# Changing a nanobody against 3-methyl-2-oxobutanoate hydroxymethyltransferase

Target, 3-methyl-2-oxobutanoate hydroxymethyltransferase from Eubacteriales: MKQTVATLRKMKEEGKKISQLTCYDYTTARLMDEAGIDMILVGDSLGMTMQGYNDTLPVTLDEMIVYGRSVARACQNTFVVIDMPFMSYQISPAQALESAGRIMKEAPGAGAVKLEGGALMAPQIKAITDAGIPVVAHIGMTPQSVNAFGGFKVQGKGEVNAERVLQDALAVQEAGAFAVTLECVPPKLAAL

Starting nanobody, numbered sequentially like the target: QVQLVESGGGSVQAGGSLRLSCAASGRTSSLFLLAWFRQAPGKERENVAVILGSGSSTYYAESVKGRFTISRDNAKNTVYLQMNSLKPEDTAVYYCAAEDLEDSPLIIFNAYNYWGQGTQVTVSS

Backbone model:
Amino acid sequence: MKQTVATLRKMKEEGKKISQLTCYDYTTARLMDEAGIDMILVGDSLGMTMQGYNDTLPVTLDEMIVYGRSVARACQNTFVVIDMPFMSYQISPAQALESAGRIMKEAPGAGAVKLEGGALMAPQIKAITDAGIPVVAHIGMTPQSVNAFGGFKVQGKGEVNAERVLQDALAVQEAGAFAVTLECVPPKLAAL
Amino acid sequence: QVQLVESGGGSVQAGGSLRLSCAASGRTSSLFLLAWFRQAPGKERENVAVILGSGSSTYYAESVKGRFTISRDNAKNTVYLQMNSLKPEDTAVYYCAAEDLEDSPLIIFNAYNYWGQGTQVTVSS
Repeated sequence: MKQTVATLRKMKEEGKKISQLTCYDYTTARLMDEAGIDMILVGDSLGMTMQGYNDTLPVTLDEMIVYGRSVARACQNTFVVIDMPFMSYQISPAQALESAGRIMKEAPGAGAVKLEGGALMAPQIKAITDAGIPVVAHIGMTPQSVNAFGGFKVQGKGEVNAERVLQDALAVQEAGAFAVTLECVPPKLAAL
Repeated sequence: QVQLVESGGGSVQAGGSLRLSCAASGRTSSLFLLAWFRQAPGKERENVAVILGSGSSTYYAESVKGRFTISRDNAKNTVYLQMNSLKPEDTAVYYCAAEDLEDSPLIIFNAYNYWGQGTQVTVSS
């Protein structure tokens, strides 16, 4: 069954787990699609895993489109999300819309774009979603972030960080993102 | 597996109060978000209030801000929605929902991992 924002939402509501894997090439994506994987992320992590960079910062929009197009072409049913690389959206909402538009036009079959940021990127997210392009926002927190905010709380350091994550999630929801991915939520913080 | 069971619904006159309860059972220690949603006849389901699993931070829809309070009793694994100054437009089925980080790092808005069956609230004029 072809996956869409609507079908993924229904799966979640029915208590079904949504499978998600990273993928960067046609051949592997075809196998994942045939195996019934629900979502594939074409992550900017390809800069490290496929291109051998030490981080993801050098990855370009053109490169994300090449990999994203190959993956999207392989998938009949799997929902394909393509990462927006560093500096393809941070400058302005107009830049973000242009970059997302390129991805959707040049990687036909892609279901959504993904970008990092919470409240700070809400204007960018809104520009993209107002144009009818689905967005996954990427937000998160770490144990080091809890320590960095230690001077602001009276009790429970995790409360400040969790409140920030909640505020970011609400901001991106208001901007029109259909989903958010939480980055680096350690088990210790989740238990607070 | 997490199970959510709502209670406390009923009929009340406008201006009255009700307290809804949501008892959570099963693997509850990893629940990140707990929330109340409502759905009036012929309308889409809407988020009413959200509380972090820790109980420390809350969010309210504008339509209920100042009138509703979400809270949590960690010892009883129960989430409450105190509804004051009720209006006829608050009439709806109220649902408890929870998001569990161990099940997925992906949160799809308005589609939480676990849902209760709902409890009816009717506010007469």

All structures here were predicted, and all binding outcomes were computed from them rather than measured.

1. The Phe109Leu mutant, changed in CDR3, was predicted to bind more tightly than the starting nanobody, which could not be placed reliably on the target. Leu109 nestled against target Gln173 and the stretch from Ala177 to Val180, while its backbone hydrogen-bonded to Arg9 and the backbone of Phe178. A smaller, flexible hydrophobic side chain probably fitted where a rigid ring did not. This became the working design.

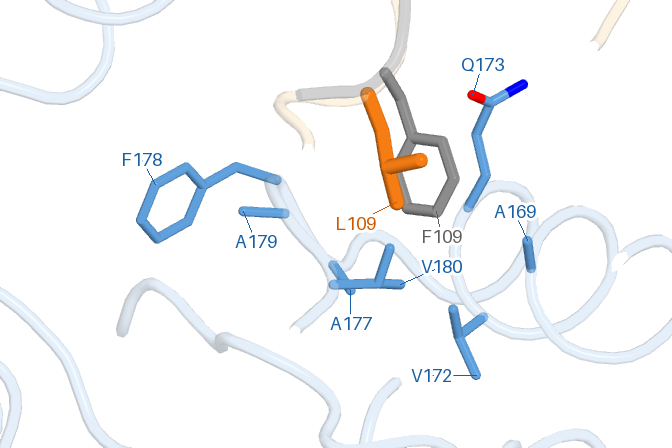
Phe109Leu near target Gln173 and Ala177 to Val180, with the old side chain gray, the new one orange and target residues blue. Only one of the repeated predictions is pictured each time, with dashes for its possible hydrogen bonds; some don't hold up in repeat predictions, and the text doesn't count them.

2. Ser30Asn in CDR1 and Tyr59Leu in CDR2 together strengthened the modelled interface, and both were kept. Tyr59 had rested on Leu170 of a target helix, and Leu59 reached Glu174 as well. Position 30 went from no consistent contact to grazing target Ala190. The leucine may have fitted the helix better, but neither change was tested alone.

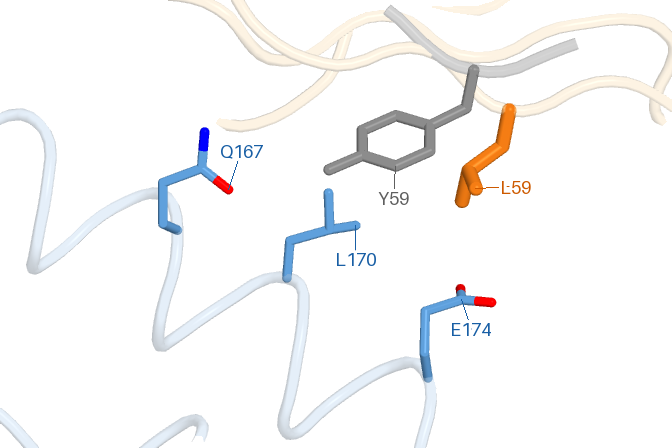
Tyr59Leu beside target Gln167, Leu170 and Glu174.

3. After Ala111Gly in CDR3, predicted affinity stood below that of the working design, and alanine was retained. Ala111 had leaned against target Arg9 and Lys12, whereas glycine only brushed Lys12 and Glu13. Binder Asn110 also lost its backbone hydrogen bond to Arg9. Removing the methyl group probably cost both packing and loop stiffness.

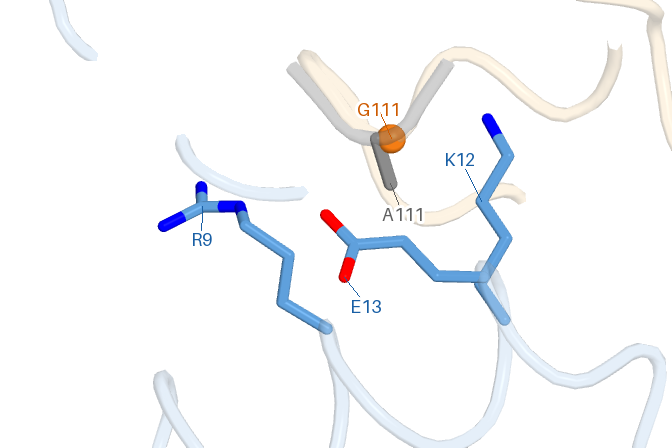
Ala111Gly beside target Arg9, Lys12 and Glu13.

4. The mutant with Ser57Ala in CDR2 and Glu99Asp and Ile107Leu in CDR3 was expected to bind more tightly, and became the working design. Ala57 gave up serine's hydrogen bond to target Gln167, and Asp99 preserved the salt bridge to Lys12. Leu107 kept the backbone hydrogen bond to target Val180 but lost isoleucine's packing against Val180 and Leu182. Elsewhere, binder Val50 gained contact with target Leu170, and Leu59 with Gln173, while binder Phe32 left Ala169 and Leu170, and Asp100 lost a backbone hydrogen bond to Lys12. This mixture did not readily explain the gain.

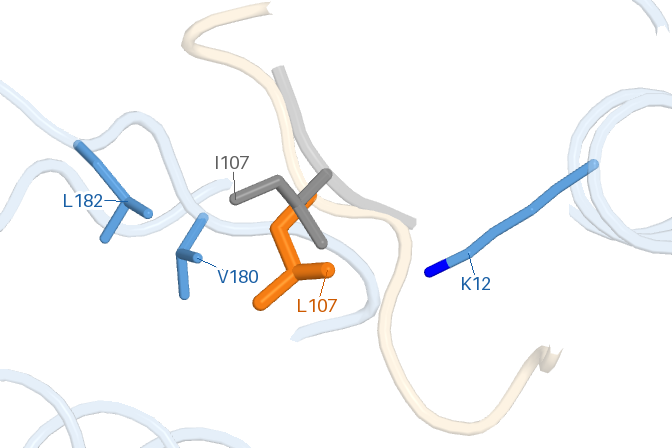
Ile107Leu beside target Lys12, Val180 and Leu182.

5. According to the model, Phe32Leu in CDR1 with Pro105Ser and Asn113Ser in CDR3 strengthened the interface, so all three were carried forward. Phe32 had pressed against target Leu166, while Leu32 lay only lightly against Leu166, Leu189 and Ala190. Ser105 maintained proline's backbone hydrogen bond with target Leu182, and position 113 stayed peripheral, skimming Lys12 and now Glu13. No strong new contact accounted for the improvement.

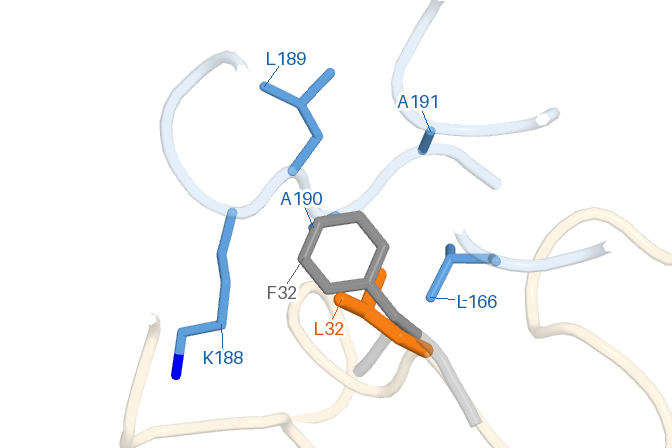
Phe32Leu near target Leu166, Leu189 and Ala190.

6. With Ser56Arg in CDR2 and Ser104Phe and Ser105Ile in CDR3, computed affinity fell below that of the working design, and the mutant was dropped. Ser56 had hydrogen-bonded to target Glu163 and Gln167. Arginine merely lay against Glu163, forming no salt bridge despite its opposite charge. Phe104, like serine, hardly reached target Leu182, and Ile105 kept the backbone bond to it. Binder Ala111 gained contact with Glu13. The lost hydrogen bonds were a plausible cause, though not an isolated one.

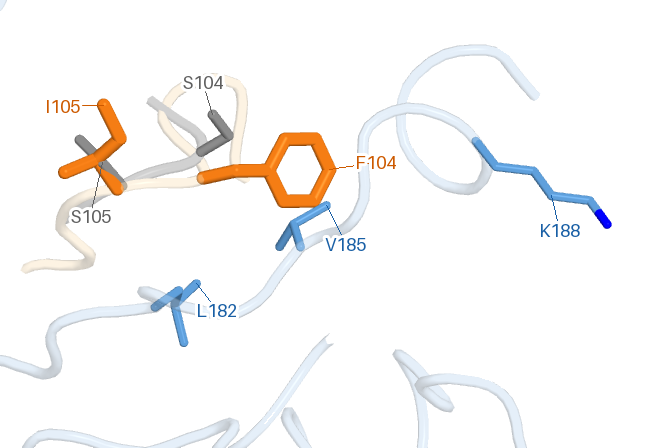
Ser104Phe and Ser105Ile near target Leu182, Val185 and Lys188.

7. The mutant carrying Leu107Trp and Leu109Trp in CDR3 was predicted to bind far less tightly and was discarded. The two leucines had held the loop along target Phe178 to Val180 through packing and backbone hydrogen bonds. With the tryptophans, no dependable binding arrangement emerged. One or both bulky rings probably kept the backbones too far apart to pair.

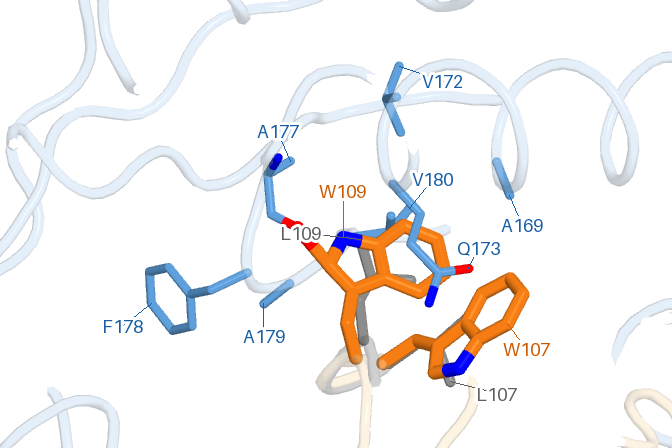
Leu107Trp and Leu109Trp near target Gln173 and Ala177 to Val180.

8. Ala57Ser in CDR2 with Glu102Asp and Ser105Pro in CDR3 left the modelled interface about as strong as before, and the working design stayed. Ser57 recovered its hydrogen bond to target Gln167, while Asp102 lost glutamate's faint contact with Lys17. Pro105 still paired with the backbone of target Leu182, as serine and isoleucine had. Since proline has no amide hydrogen, this bond presumably used the binder's carbonyl, which any residue can supply.

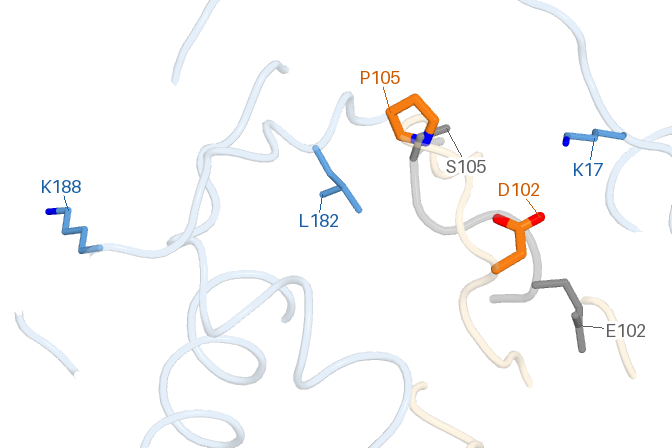
Ser105Pro and Glu102Asp near target Lys17, Leu182 and Lys188.

9. Predicted affinity after Glu102Trp in CDR3 was about level with that of the working design, and the change was not adopted. Glutamate had grazed target Lys17, and tryptophan instead skimmed Lys188, Leu189 and Ala190. Binder Leu32 settled against Leu166. Position 102 seemed to lie at the rim, where a large ring found room but little to grip.

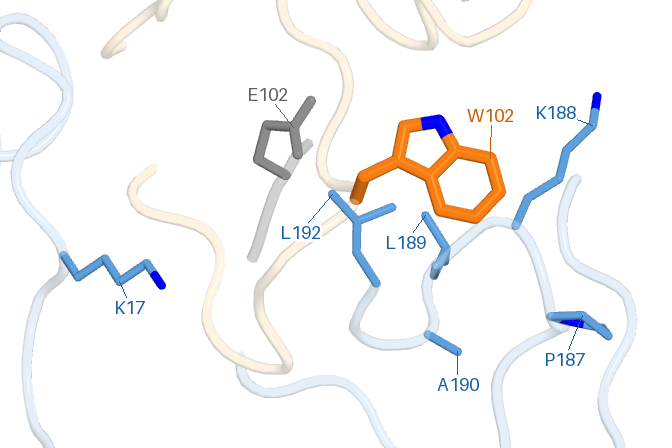
Glu102Trp near target Lys17 and Lys188 to Ala190.

10. The mutant combining Gly53Ala and Ser56Gly in CDR2 with Leu109Ala in CDR3 was expected to bind far less tightly and was set aside. It could not be positioned with any certainty. Glycine removed the hydroxyl that had bonded to target Glu163 and Gln167, and Ala109 lacked leucine's reach into the patch around Phe178. Gly53 had made no lasting contact, though it may have shaped its loop. Any of these could have contributed.

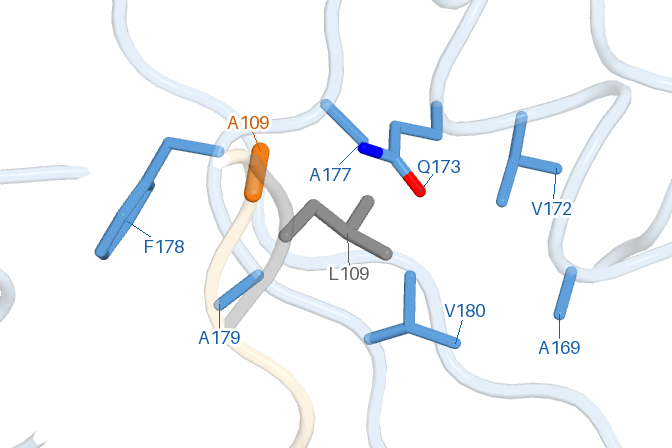
Leu109Ala near target Gln173 and Ala177 to Val180.

11. In the model, Ser56Tyr in CDR2 weakened the interface, so serine stayed. The hydrogen bonds to target Glu163 and Gln167 disappeared, leaving only a glancing contact with Glu163. Tyrosine also has a hydroxyl, but holds it much farther from the backbone. This single change suggested that the site needed a short polar side chain, consistent with the arginine and glycine mutants.

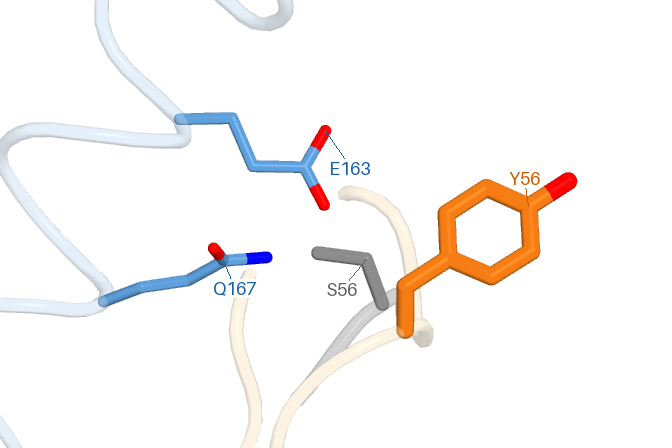
Ser56Tyr beside target Glu163 and Gln167.

12. Following Leu109Thr and Asn110Gln in CDR3, computed affinity stood below that of the working design, and neither was kept. Thr109 preserved the backbone bonds and added hydrogen bonds to target Arg9 and the backbones of Ala177 and Phe178. However, it packed only against Gln173 and Phe178, losing leucine's packing with Ala177, Ala179 and Val180. Gln110, like asparagine, just brushed target Arg9, Glu13 and Gln173. The added polar bonds apparently could not replace hydrophobic filling.

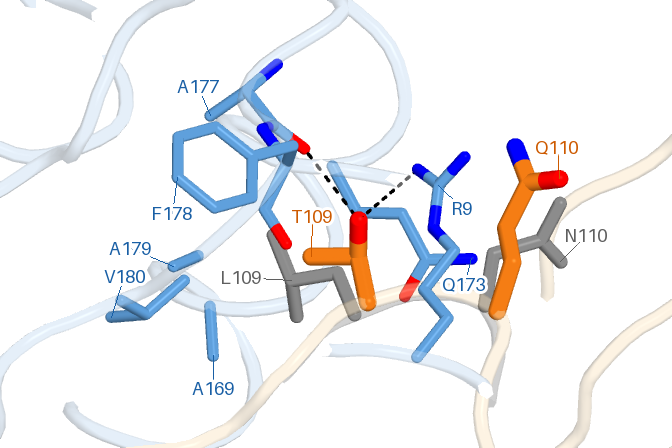
Leu109Thr and Asn110Gln near target Arg9, Gln173 and Ala177 to Val180.

13. The Ser104Thr mutant, changed in CDR3, was predicted to bind about as tightly as the working design and was not carried forward. Serine had scarcely reached target Leu182, whereas threonine rested against Val146, and binder Leu32 picked up Phe149. These extra contacts brought no clear benefit, perhaps because they lay outside the main site.

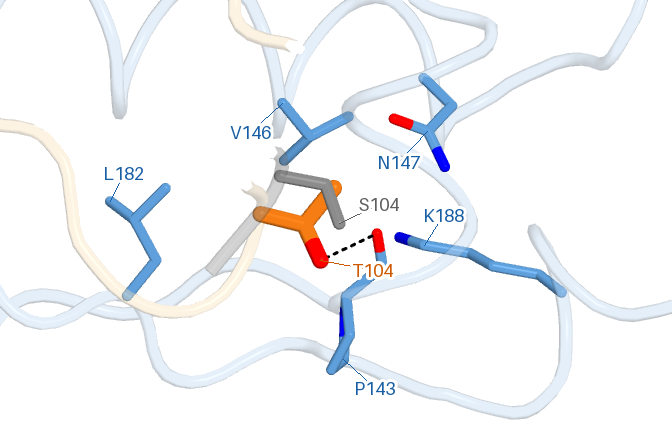
Ser104Thr near target Val146, Leu182 and Lys188.

14. Ala111Gly, now made in the updated working design, weakened the modelled interface and was again rejected. Glycine retained a backbone hydrogen bond to target Lys12 but lost alanine's packing against Arg9 and Lys12. The same result in two backgrounds supported a role for the methyl group, which can sit against the nonpolar stems of these charged residues.

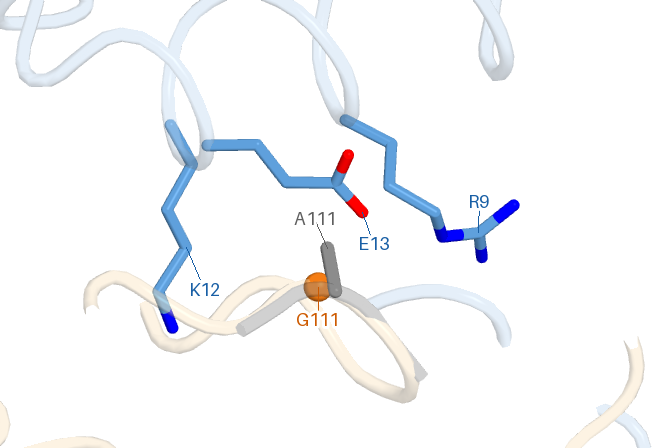
Ala111Gly beside target Arg9, Lys12 and Glu13.

15. After Leu107Ile, which restored the original CDR3 residue, predicted affinity rose above that of the working design, and the change was kept. Both residues contacted target Val180 and paired with its backbone, but isoleucine also packed against Leu182. Binder Ala111 gained contact with Glu13. Isoleucine branches close to the backbone and favors an extended chain, which probably suited pairing with this target strand. Mutant 4 may therefore have improved despite its leucine.

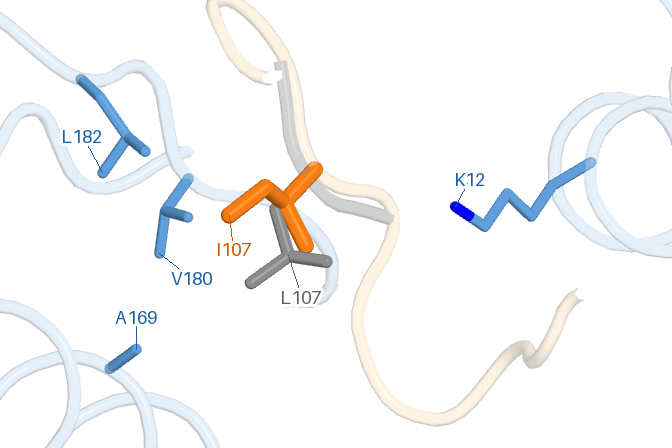
Leu107Ile beside target Val180 and Leu182.

16. The mutant with Arg27Ile in CDR1 and Leu109Tyr in CDR3 was expected to bind far less tightly and was dropped. Position 27 had no regular target contact with either residue. Tyr109 kept leucine's packing partners, added target Ala169 and Val172, and hydrogen-bonded to the Ala169 backbone, but lost the bond to Arg9. The nanobody also shifted. Binder Leu59, Leu101 and Ile108 gained packing, but binder Arg45 and Lys65 lost their salt bridges to Glu13 and Glu174, and Ser56 lost its bond to Gln167. Accommodating the ring probably displaced these distant contacts.

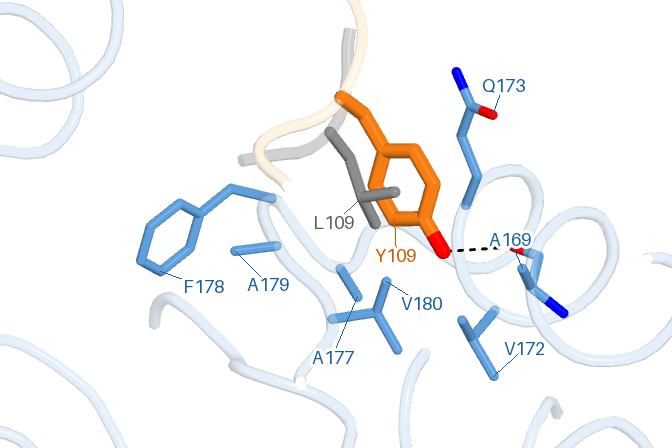
Leu109Tyr among target Ala169, Val172, Gln173 and Ala177 to Val180.

17. The model indicated that Arg27Pro and Leu32Trp in CDR1, with Tyr112Arg in CDR3, greatly weakened the interface, and none was retained. No trustworthy complex was obtained. Previously, Leu32 had rested on target Leu166, Tyr112 had grazed Glu13, and Arg27 had made no stable contact. Tryptophan may have crowded the target helix, or proline or arginine may have disturbed the binder's loops; this mutant could not distinguish these possibilities.

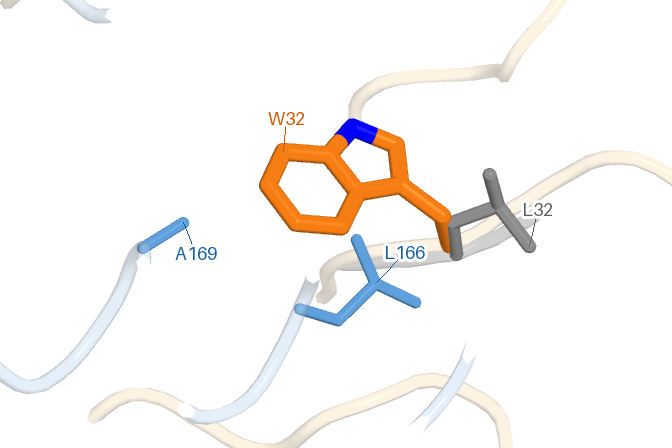
Leu32Trp near target Leu166 and Ala169, with the mutant laid onto the earlier design's pose.

18. With Ile108Asp in CDR3, computed affinity fell far below that of the working design, and isoleucine stayed. Ile108 had been tucked against target Arg9, Lys12 and Ile18, whereas the aspartate mutant had no reliable placement. An acid might seem suited to two basic neighbors, but the site probably presented their hydrocarbon stems, making a charge costly to bury.

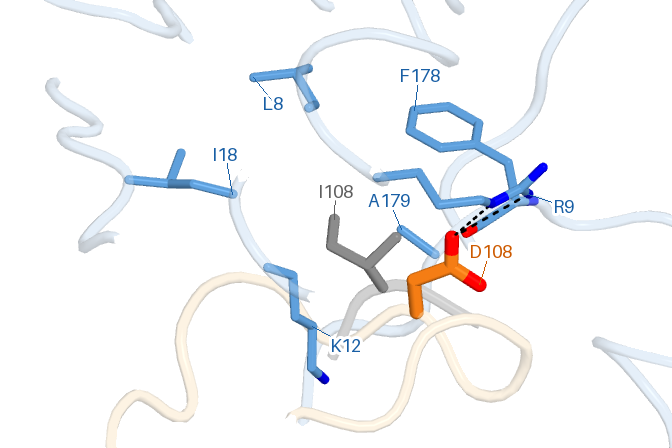
Ile108Asp near target Arg9, Lys12 and Ile18.

Mutant 15 was the best overall and was predicted to bind far more tightly than the starting nanobody. It carried Ser30Asn, Phe32Leu, Ser57Ala, Tyr59Leu, Glu99Asp, Pro105Ser, Phe109Leu and Asn113Ser.

Final sequence: QVQLVESGGGSVQAGGSLRLSCAASGRTSNLLLLAWFRQAPGKERENVAVILGSGSATLYAESVKGRFTISRDNAKNTVYLQMNSLKPEDTAVYYCAADDLEDSSLIILNAYSYWGQGTQVTVSS

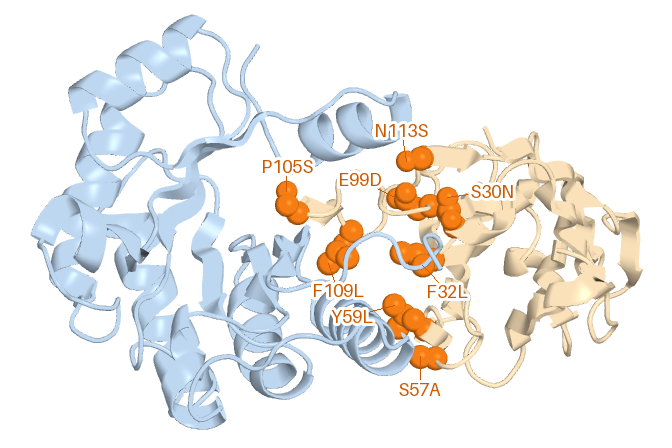
The final complex, with the target pale blue, the binder pale orange and side chains differing from the start as orange spheres.

For this target, the predictions favored an extended CDR3 whose positions 105, 107 and 109 paired with the backbones of target Leu182, Val180 and Phe178. Medium-sized aliphatic side chains filled the surrounding surface: binder Leu106 against Ile18 and Met39, Ile107 against Val180 and Leu182, Ile108 against Arg9, Lys12 and Ile18, and Leu109 against Gln173 and Ala177 to Val180. Binder Ala111 added a useful methyl group beside them.

Along the target helix from Glu163 to Glu174, the favored design offered a short hydroxyl side chain at binder position 56, supported by Ser54, and aliphatic residues at 32, 50, 52 and 59. Binder Arg45, Lys65, Asp99 and Asp103 formed salt bridges with target Glu13, Glu174, Lys12 and Lys17, respectively, although their individual worth was not tested. Binder positions 102 and 104 appeared more tolerant.

The predictions argued against aspartate at binder position 108, glycine at 111, bulky residues at 56 and phenylalanine at 109. Mutants with tryptophan at 32 or 107, or with other aromatic or smaller residues at 109, also fared worse, though always alongside other changes. Overall, the predictions favored a close hydrophobic fit that preserved the backbone pairing over simply adding contacts.